# Nanobody variants against a Rhodobacterales DUF6626 family protein

Target, a DUF6626 family protein from Rhodobacterales: MTLLQKTADKLIEHGLTENYRDFSRRYCKRTENYYYRQAYHNRDFSTGALLNCIVTIRRANSHYDRFATIFETEIDELGKLEMELSTELGSGPIDFRPAA

Starting nanobody (both chains numbered sequentially): QVQLQESGGGLVQPGGSLRLSCAASGSLSGYNFVGWYRQAPGKQREPVAISRRNLPPRYAEPVKGRFTISRDNAQNKVYLQMNSLKPEDTAVYYCWLLDQYYFGDSWGQGTQVTVSS

A model of the two together, with the target as the first chain:
Amino acid sequence: MTLLQKTADKLIEHGLTENYRDFSRRYCKRTENYYYRQAYHNRDFSTGALLNCIVTIRRANSHYDRFATIFETEIDELGKLEMELSTELGSGPIDFRPAA
Amino acid sequence: QVQLQESGGGLVQPGGSLRLSCAASGSLSGYNFVGWYRQAPGKQREPVAISRRNLPPRYAEPVKGRFTISRDNAQNKVYLQMNSLKPEDTAVYYCWLLDQYYFGDSWGQGTQVTVSS
């Protein structure tokens, strides 16, 4: 399972995006067919789409502090997703992560 | 920018019911999160009920089983049915939505609900 598919499925499961077309537009900042095009070619995130998705998840999570009593599960899942995606970004062909 | 206008507030006896309505100036179909907050005198504004597209709504614990949120995307309206009202439900009720791209949120002007004998 690609990280693209895992991310889209988790966001849909928790109501953070409506469907794969919405995910492509809102999170990846691509055309609505981006997810299906990548899936058809057995491709994962492009670097640009991955970065856009991380930024969007981080922004969405910044509002969930107001929802903490209602959306604790979603806050936790977004944090886990952001961490996983950020790790993937740092593991690309050119590693730009700061030295630990 | 979508503008929100609440209506349906008023004075009601304990145990009574009210139905709040929120009219949006534009389409709600692109918004995943639309709902209701409330603010009692001297307290912080708090979430009451939040509608999610294609998932069950979420409710604050004090209102579970008594309040029901519904969304009519065709008419760009959000409703809050409030049953078995208690004096503790007395507050200004605000319609709310979270921006499609999570840059911020939008609020209505509020409608007063007063539950008193």

Every structure and binding outcome here came from computation rather than experiment.

## p.Leu55Arg and p.Tyr101Arg

Against the reference, initially the starting nanobody, the p.Leu55Arg/p.Tyr101Arg variant lost on predicted affinity. Leu55 in CDR2 had rested on target Gly15, while Tyr101 in CDR3 had packed against target Arg26 and made a backbone hydrogen bond to Arg59. The variant had no reliable pose, though placing a positive charge near those arginines was plausibly unfavorable.

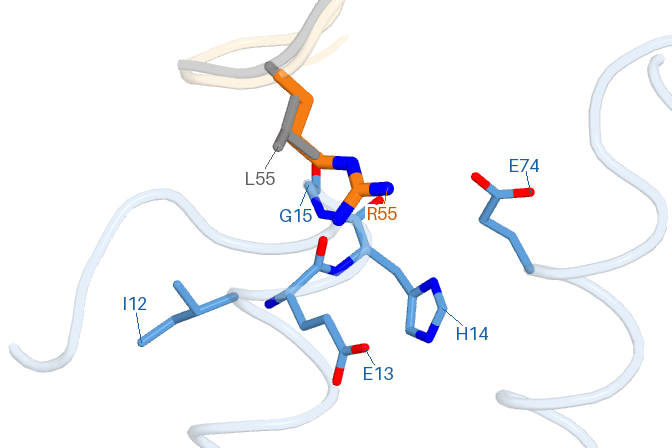
p.Leu55Arg laid onto the earlier pose near target His14 and Gly15, with the old side chain gray, the new one orange and target residues blue. In every panel, a dashed line is a polar contact in that particular model; the discussion ignores those that don't recur across predictions.

## p.Asn54Arg, p.Gly104Glu and p.Asp105Thr

With p.Asn54Arg, p.Gly104Glu and p.Asp105Thr included, the binder was predicted to underperform the reference. Asn54 in CDR2 had hydrogen-bonded to target Glu18. In CDR3, Gly104 had grazed target His63 and Asp105 had formed a salt bridge with target Arg66. Neutral threonine could not keep that bridge, but an uncertain pose left the cause open.

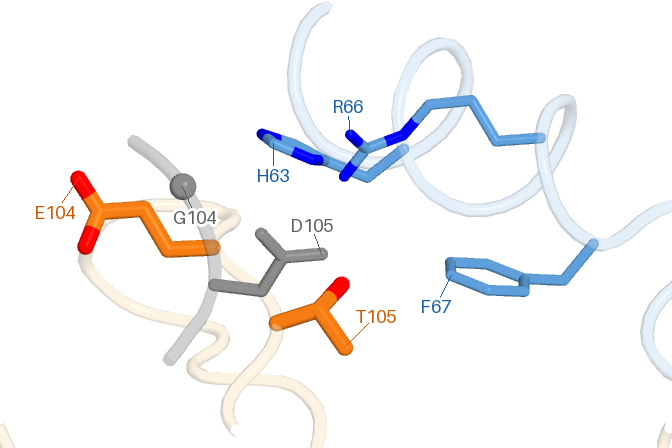
p.Asp105Thr and p.Gly104Glu with target His63, Arg66 and Phe67.

## p.Tyr101Gly and p.Phe103Tyr

The takeaway for p.Tyr101Gly with p.Phe103Tyr was that modelled binding deteriorated. Glycine removed the ring that had lain against target Arg26, and tyrosine added a hydroxyl to the CDR3 ring beside target Arg59. No dependable pose emerged, so lost packing and a more flexible loop were only possible explanations.

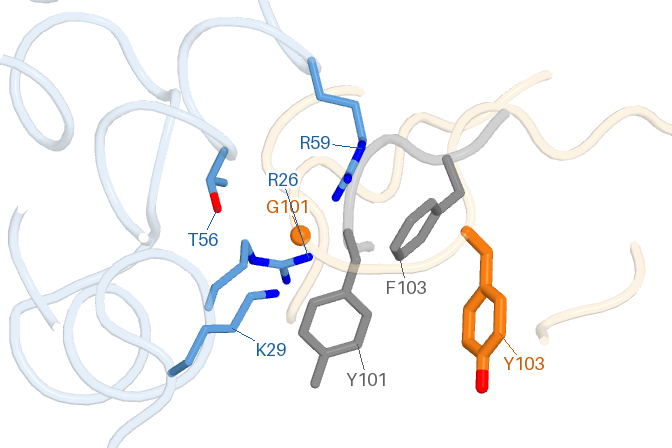
p.Tyr101Gly and p.Phe103Tyr with target Arg26, Thr56 and Arg59.

## p.Tyr101Trp and p.Tyr102Asn

Predicted affinity for the p.Tyr101Trp/p.Tyr102Asn variant went down. Tyr102 had been well embedded, packing against target Tyr27, Thr56, Arg59 and Ala60 and hydrogen-bonding to Leu16, Tyr27 and His63. Asparagine was probably too small to fill that site, and the bulkier Trp101 may also have interfered. The variant could not be placed with confidence.

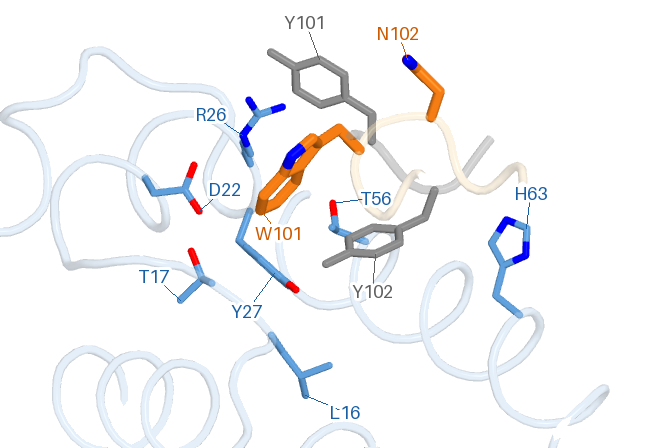
p.Tyr102Asn and p.Tyr101Trp with target Leu16, Arg26, Tyr27, Thr56 and His63.

## p.Ile50Phe, p.Arg53Asn and p.Phe103Glu

Against the reference, the p.Ile50Phe/p.Arg53Asn/p.Phe103Glu variant roughly tied on predicted affinity and was not carried forward. In CDR2, position 50 moved from target Phe67 and Phe71 to Ile70 and Phe71, and Asn53 still touched target Glu18 but lacked arginine's salt bridge. Glu103 kept the packing on target Arg59 and added a salt bridge to it, so the gains and losses may have cancelled.

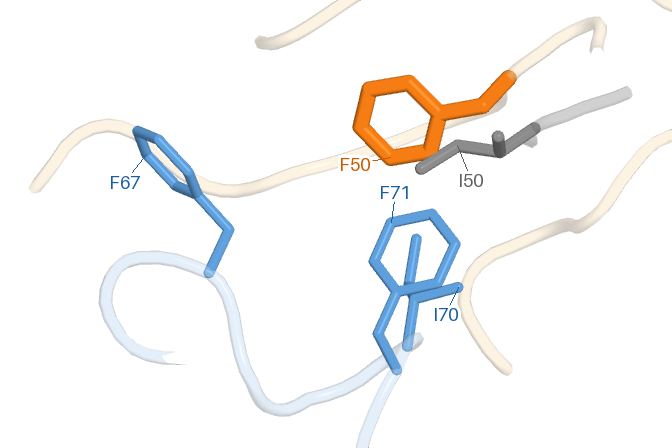
p.Ile50Phe with target Phe67, Ile70 and Phe71.

## p.Asn54Arg and p.Tyr101Arg

Carrying p.Asn54Arg and p.Tyr101Arg, the binder was expected to fall short of the reference. Arginine at 54 could in principle have paired with target Glu18, whereas arginine at 101 again risked repulsion from target Arg26. With no trustworthy pose, neither idea could be checked.

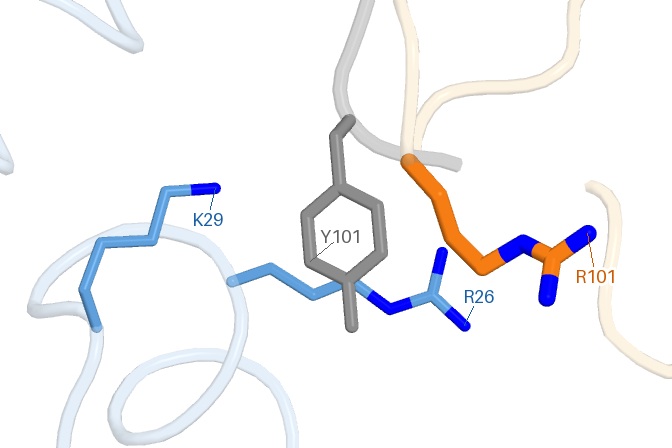
p.Tyr101Arg with target Arg26 and Lys29.

## p.Arg52Lys and p.Gly104Ala

For p.Arg52Lys with p.Gly104Ala, modelled binding weakened. Arg52 in CDR2 had packed on target Phe71 and formed a salt bridge with Glu74. Lysine kept the charge but not the flat guanidinium group, and alanine may have restricted the CDR3 backbone. The pose was too uncertain to distinguish these effects.

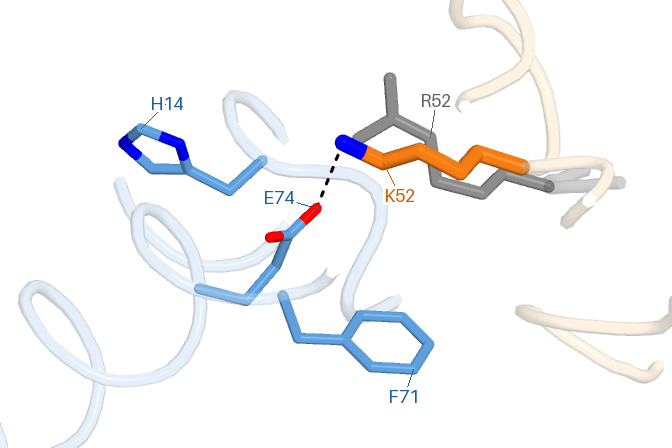
p.Arg52Lys with target His14, Phe71 and Glu74.

## p.Arg58Leu and p.Tyr102Val

Predicted affinity fell for the p.Arg58Leu/p.Tyr102Val variant, which had no reliable pose. Arg58 in CDR2 had packed on target Ile70 and Phe71, hydrogen-bonded to the Ile70 backbone and paired with Glu74. Leucine could offer none of that polar chemistry, and valine lacked the reach of Tyr102. Either loss could have mattered.

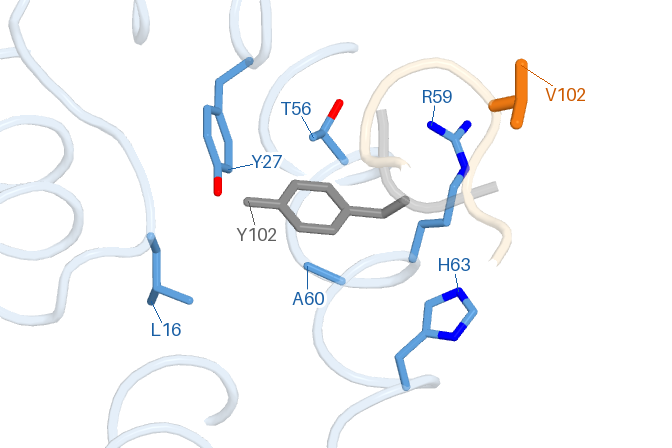
p.Tyr102Val laid onto the earlier pose, with target Tyr27, Thr56, Arg59, Ala60 and His63.

## p.Arg52Tyr and p.Asn54Asp

Against the reference, the p.Arg52Tyr/p.Asn54Asp variant lost on computed affinity. Tyrosine removed the charge that had paired with target Glu74, and aspartate put an acid where Asn54 had bonded to target Glu18. Both seemed poor matches for these acidic residues, although no confident placement was available to confirm it.

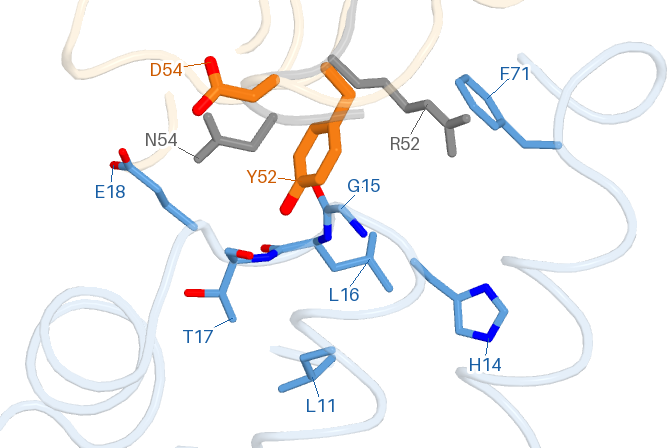
p.Arg52Tyr and p.Asn54Asp laid onto the earlier pose, with target Gly15, Glu18 and Phe71.

## p.Asn54Arg, p.Leu98Pro and p.Asp105Thr

With p.Asn54Arg, p.Leu98Pro and p.Asp105Thr included, the binder was predicted to outbind the reference by a wide margin, and it became the new reference. The pose shifted. Leu98 in CDR3 had packed on target His63, whereas Pro98 made a backbone hydrogen bond to it and packed on Phe71. Arg54 and Thr105 only brushed the target, giving up the hydrogen bond to Glu18 and the salt bridge to Arg66. In CDR1, Asn32 and Phe33 reached target Gly15, while Gly30 lost its bond to target Arg26.

Proline may have shaped CDR3 for the new pose. The other mutations had fared poorly alongside p.Gly104Glu, but no variant isolated the proline's effect.

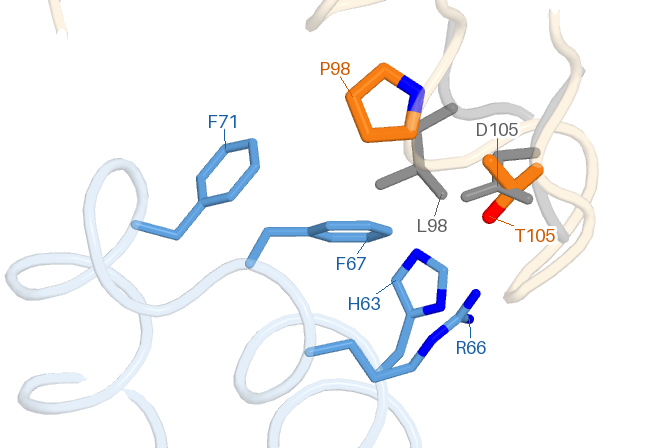
p.Leu98Pro and p.Asp105Thr with target His63, Arg66, Phe67 and Phe71, the old binder laid onto the new pose.

## p.Arg53Lys and p.Tyr102Thr

The takeaway for p.Arg53Lys with p.Tyr102Thr was that modelled binding improved, and both were carried forward. Lys53 preserved the salt bridge to target Glu18. In the shifted pose Tyr102 had packed only on target Arg26, so shrinking it to a threonine that skimmed Arg59 probably cost little.

The gain may have come from CDR3 resettling. Pro98 reached target Phe67, Gln100 made a backbone hydrogen bond to target Arg26, and Asp99 took over the backbone bond to target His63 from Pro98 while losing its salt bridge to Arg26.

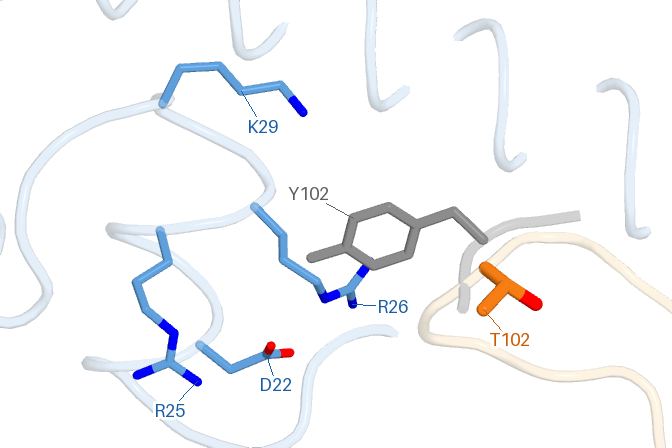
p.Tyr102Thr with target Asp22, Arg25, Arg26 and Lys29.

## p.Ile50Val and p.Phe103Ser

Predicted affinity for the p.Ile50Val/p.Phe103Ser variant dropped sharply. Val50 kept isoleucine's contacts with target Ile70 and Phe71. Phe103 had by now lain across target Thr56, Arg59, Ala60 and His63, and serine retained only a backbone hydrogen bond to His63. Pro98 also left target Phe67 and Phe71. Losing the ring seemed the likelier cause, since it covered more of this surface than in the starting pose, where glutamate had been tolerated.

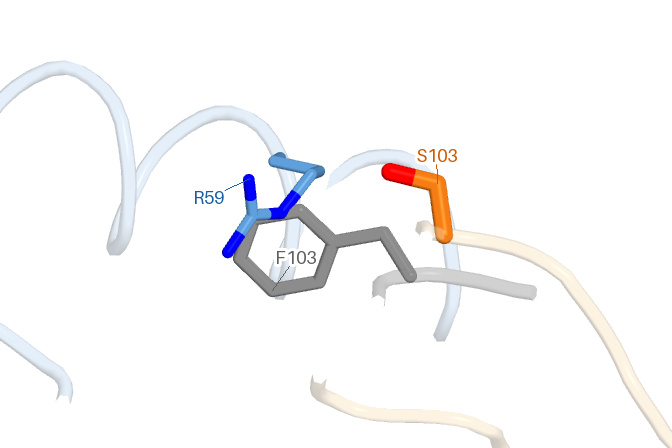
p.Phe103Ser with target Arg59, the old binder laid onto the new pose.

## p.Asn32Leu and p.Gly104Glu

Against the reference, the p.Asn32Leu/p.Gly104Glu variant won on predicted affinity and replaced it. Asn32 had touched target Gly15, whereas Leu32 packed along Leu16, Thr17 and Glu18. Glu104, like glycine, hardly met target His63. Lys53 and Arg54 gained packing on target Glu18, and Arg58 on target Ile70, although CDR3 lost some contact with target Arg26, Thr56 and Phe67. The contacts pointed to leucine's nonpolar fit along the loop, without excluding an indirect role for Glu104.

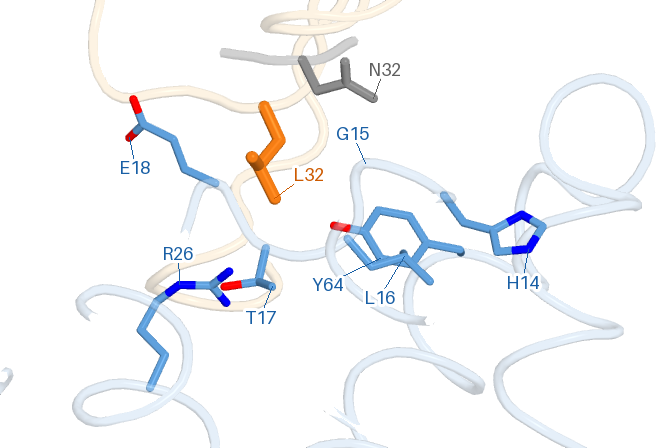
p.Asn32Leu with target Gly15, Leu16, Thr17 and Glu18.

## p.Arg52Asn, p.Asp99Asn and p.Phe103Trp

With p.Arg52Asn, p.Asp99Asn and p.Phe103Trp included, the binder was predicted to underperform the reference. Asn52 traded the salt bridge with target Glu74 for a hydrogen bond to the Gly15 backbone, and Asn99 lost the backbone bond to target His63. Trp103 reproduced phenylalanine's contacts with target Arg59, Ala60 and His63, which made the lost polar interactions the more likely explanation.

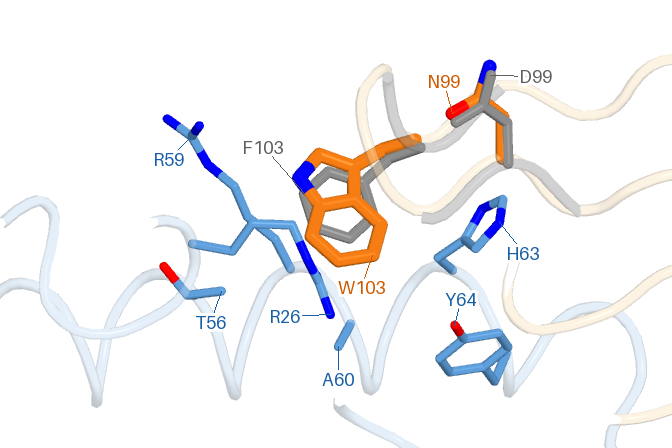
p.Phe103Trp and p.Asp99Asn with target Arg59, Ala60 and His63.

## p.Leu32Asn and p.Tyr101Arg

For p.Leu32Asn with p.Tyr101Arg, modelled binding deteriorated. Asn32 hydrogen-bonded to the backbone of target Gly15 but gave up leucine's packing on Leu16, Thr17 and Glu18, and Lys53 and Arg54 lost their packing on Glu18 too. Arg101 still lay against target Arg26, now with like charges close together. Poorer packing and repulsion could both have contributed.

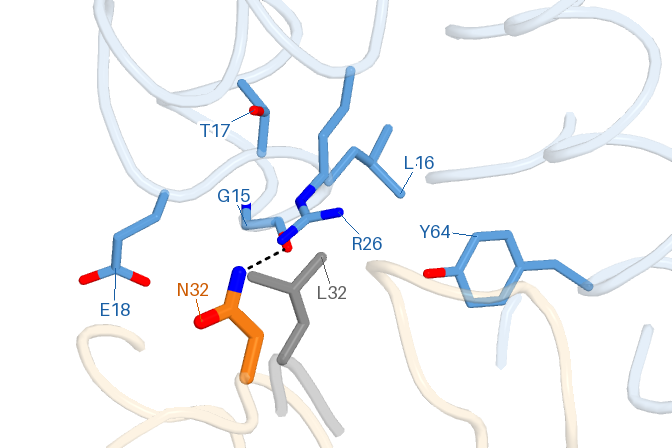
p.Leu32Asn with target Gly15, Leu16, Thr17 and Glu18.

## p.Phe33Pro, p.Arg54Lys and p.Arg58Phe

Predicted affinity for the p.Phe33Pro/p.Arg54Lys/p.Arg58Phe variant went down steeply, and no credible pose remained. Proline removed the ring that had packed on target Tyr64 and Phe71. Phenylalanine could not replace the Arg58 bonds to target Ile70 and Glu74. Lysine at least kept the charge with which Arg54 had come to pair with target Glu18, but the individual effects could not be separated.

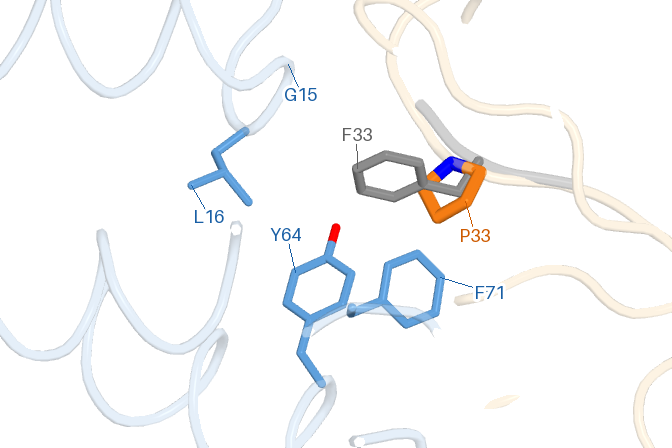
p.Phe33Pro with target Leu16, Tyr64 and Phe71.

## p.Asp99Trp and p.Phe103Tyr

Against the reference, the p.Asp99Trp/p.Phe103Tyr variant lost heavily on predicted affinity. Trp99 gave up the backbone bond to target His63 and packed on Arg59, Ala60 and His63, the surface Phe103 had occupied. Tyr103 made no stable contact, and Thr105 left target Phe67. The large indole appeared to have displaced the ring at 103 and disturbed the loop.

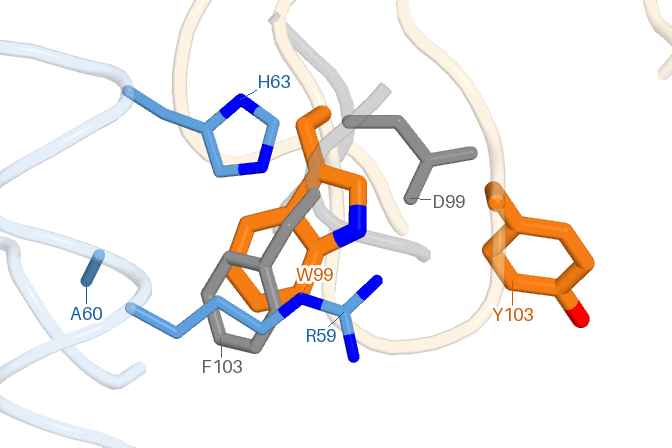
p.Phe103Tyr and p.Asp99Trp with target Arg59, Ala60 and His63, the old binder laid onto the new pose.

## p.Leu32Asn, p.Thr102Pro and p.Glu104Gly

Carrying p.Leu32Asn, p.Thr102Pro and p.Glu104Gly, the binder was expected to fall far behind the reference. Asn32 again retreated from target Leu16, Thr17 and Glu18 to Gly15. Positions 102 and 104 scarcely touched the target before or after, yet Pro98 and Asp99 lost their hold on target His63, with Asp99 pairing with Arg26 instead. Proline or glycine may have reshaped CDR3, compounding the loss of leucine.

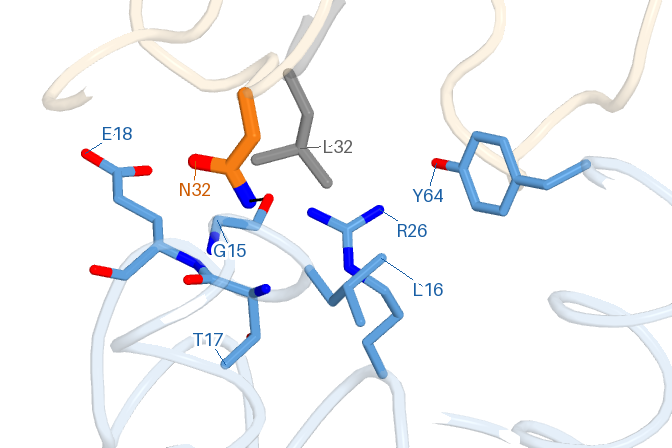
p.Leu32Asn with target Gly15, Leu16, Thr17, Glu18 and Arg26.

## p.Phe33Leu, p.Trp96Asp and p.Phe103Tyr

The takeaway for p.Phe33Leu, p.Trp96Asp and p.Phe103Tyr was that modelled binding deteriorated greatly. Leu33 still packed on target Tyr64 and Phe71, and Tyr103 kept phenylalanine's contacts while adding a hydrogen bond to target Tyr27. Trp96 in CDR3 had covered target Phe67 and Phe71, but Asp96 only grazed His63. Pro98 also left Phe71, and Asp99 lost its bond to His63. Replacing a large ring with a charge beside that nonpolar patch was the most plausible cause.

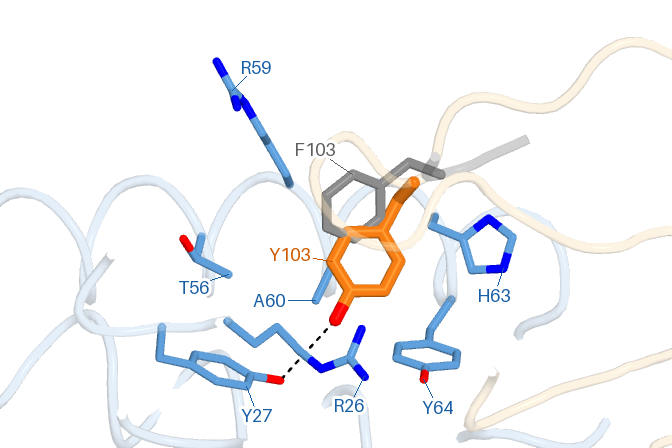
p.Phe103Tyr with target Tyr27, Arg59, Ala60 and His63.

## The final design

The best design was the reference established by p.Asn32Leu and p.Gly104Glu, which also carried p.Arg53Lys, p.Asn54Arg, p.Leu98Pro, p.Tyr102Thr and p.Asp105Thr. It was predicted to bind far better than the starting nanobody, with a confidently modelled interface.

Final sequence: QVQLQESGGGLVQPGGSLRLSCAASGSLSGYLFVGWYRQAPGKQREPVAISRKRLPPRYAEPVKGRFTISRDNAQNKVYLQMNSLKPEDTAVYYCWLPDQYTFETSWGQGTQVTVSS

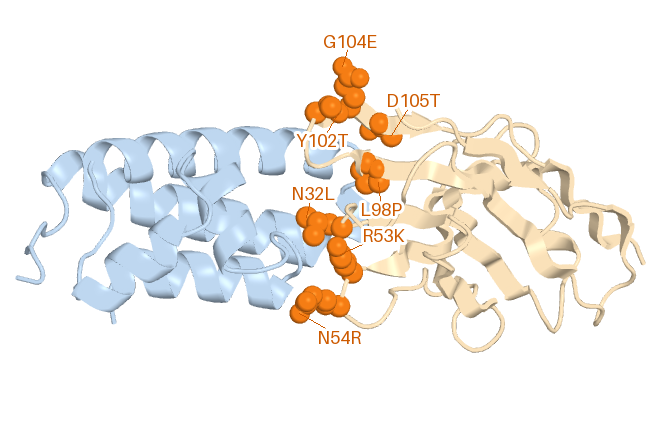
The whole final complex, with the target pale blue, the binder pale orange and side chains that differ from the start shown as orange spheres.

## What the predictions favored

The predictions favored nonpolar cover for target Tyr64, Phe67, Ile70 and Phe71, supplied by binder Phe33, Ile50, Trp96 and Pro98 with framework Tyr37, Pro47 and Trp107. They also favored leucine at binder position 32 along target Leu16 to Glu18, and a ring at 103 across target Arg59, Ala60 and His63. The backbone bond from binder Asp99 to target His63 recurred in the best designs.

Positive charge suited CDR2, where Arg52 and Arg58 paired with target Glu74, and Lys53 and Arg54 with target Glu18. Neutral Gln100 and Tyr101 suited target Arg26. Binder position 102 depended on the pose, with tyrosine well embedded at first and threonine sufficient after the shift.

The changes to avoid appeared to be arginine at binder position 101, replacement of Arg52 or Arg58, an acid at 96, a bulky ring at 99 and a small side chain at 103. Because every variant combined mutations, these preferences remained inferences from predicted structures.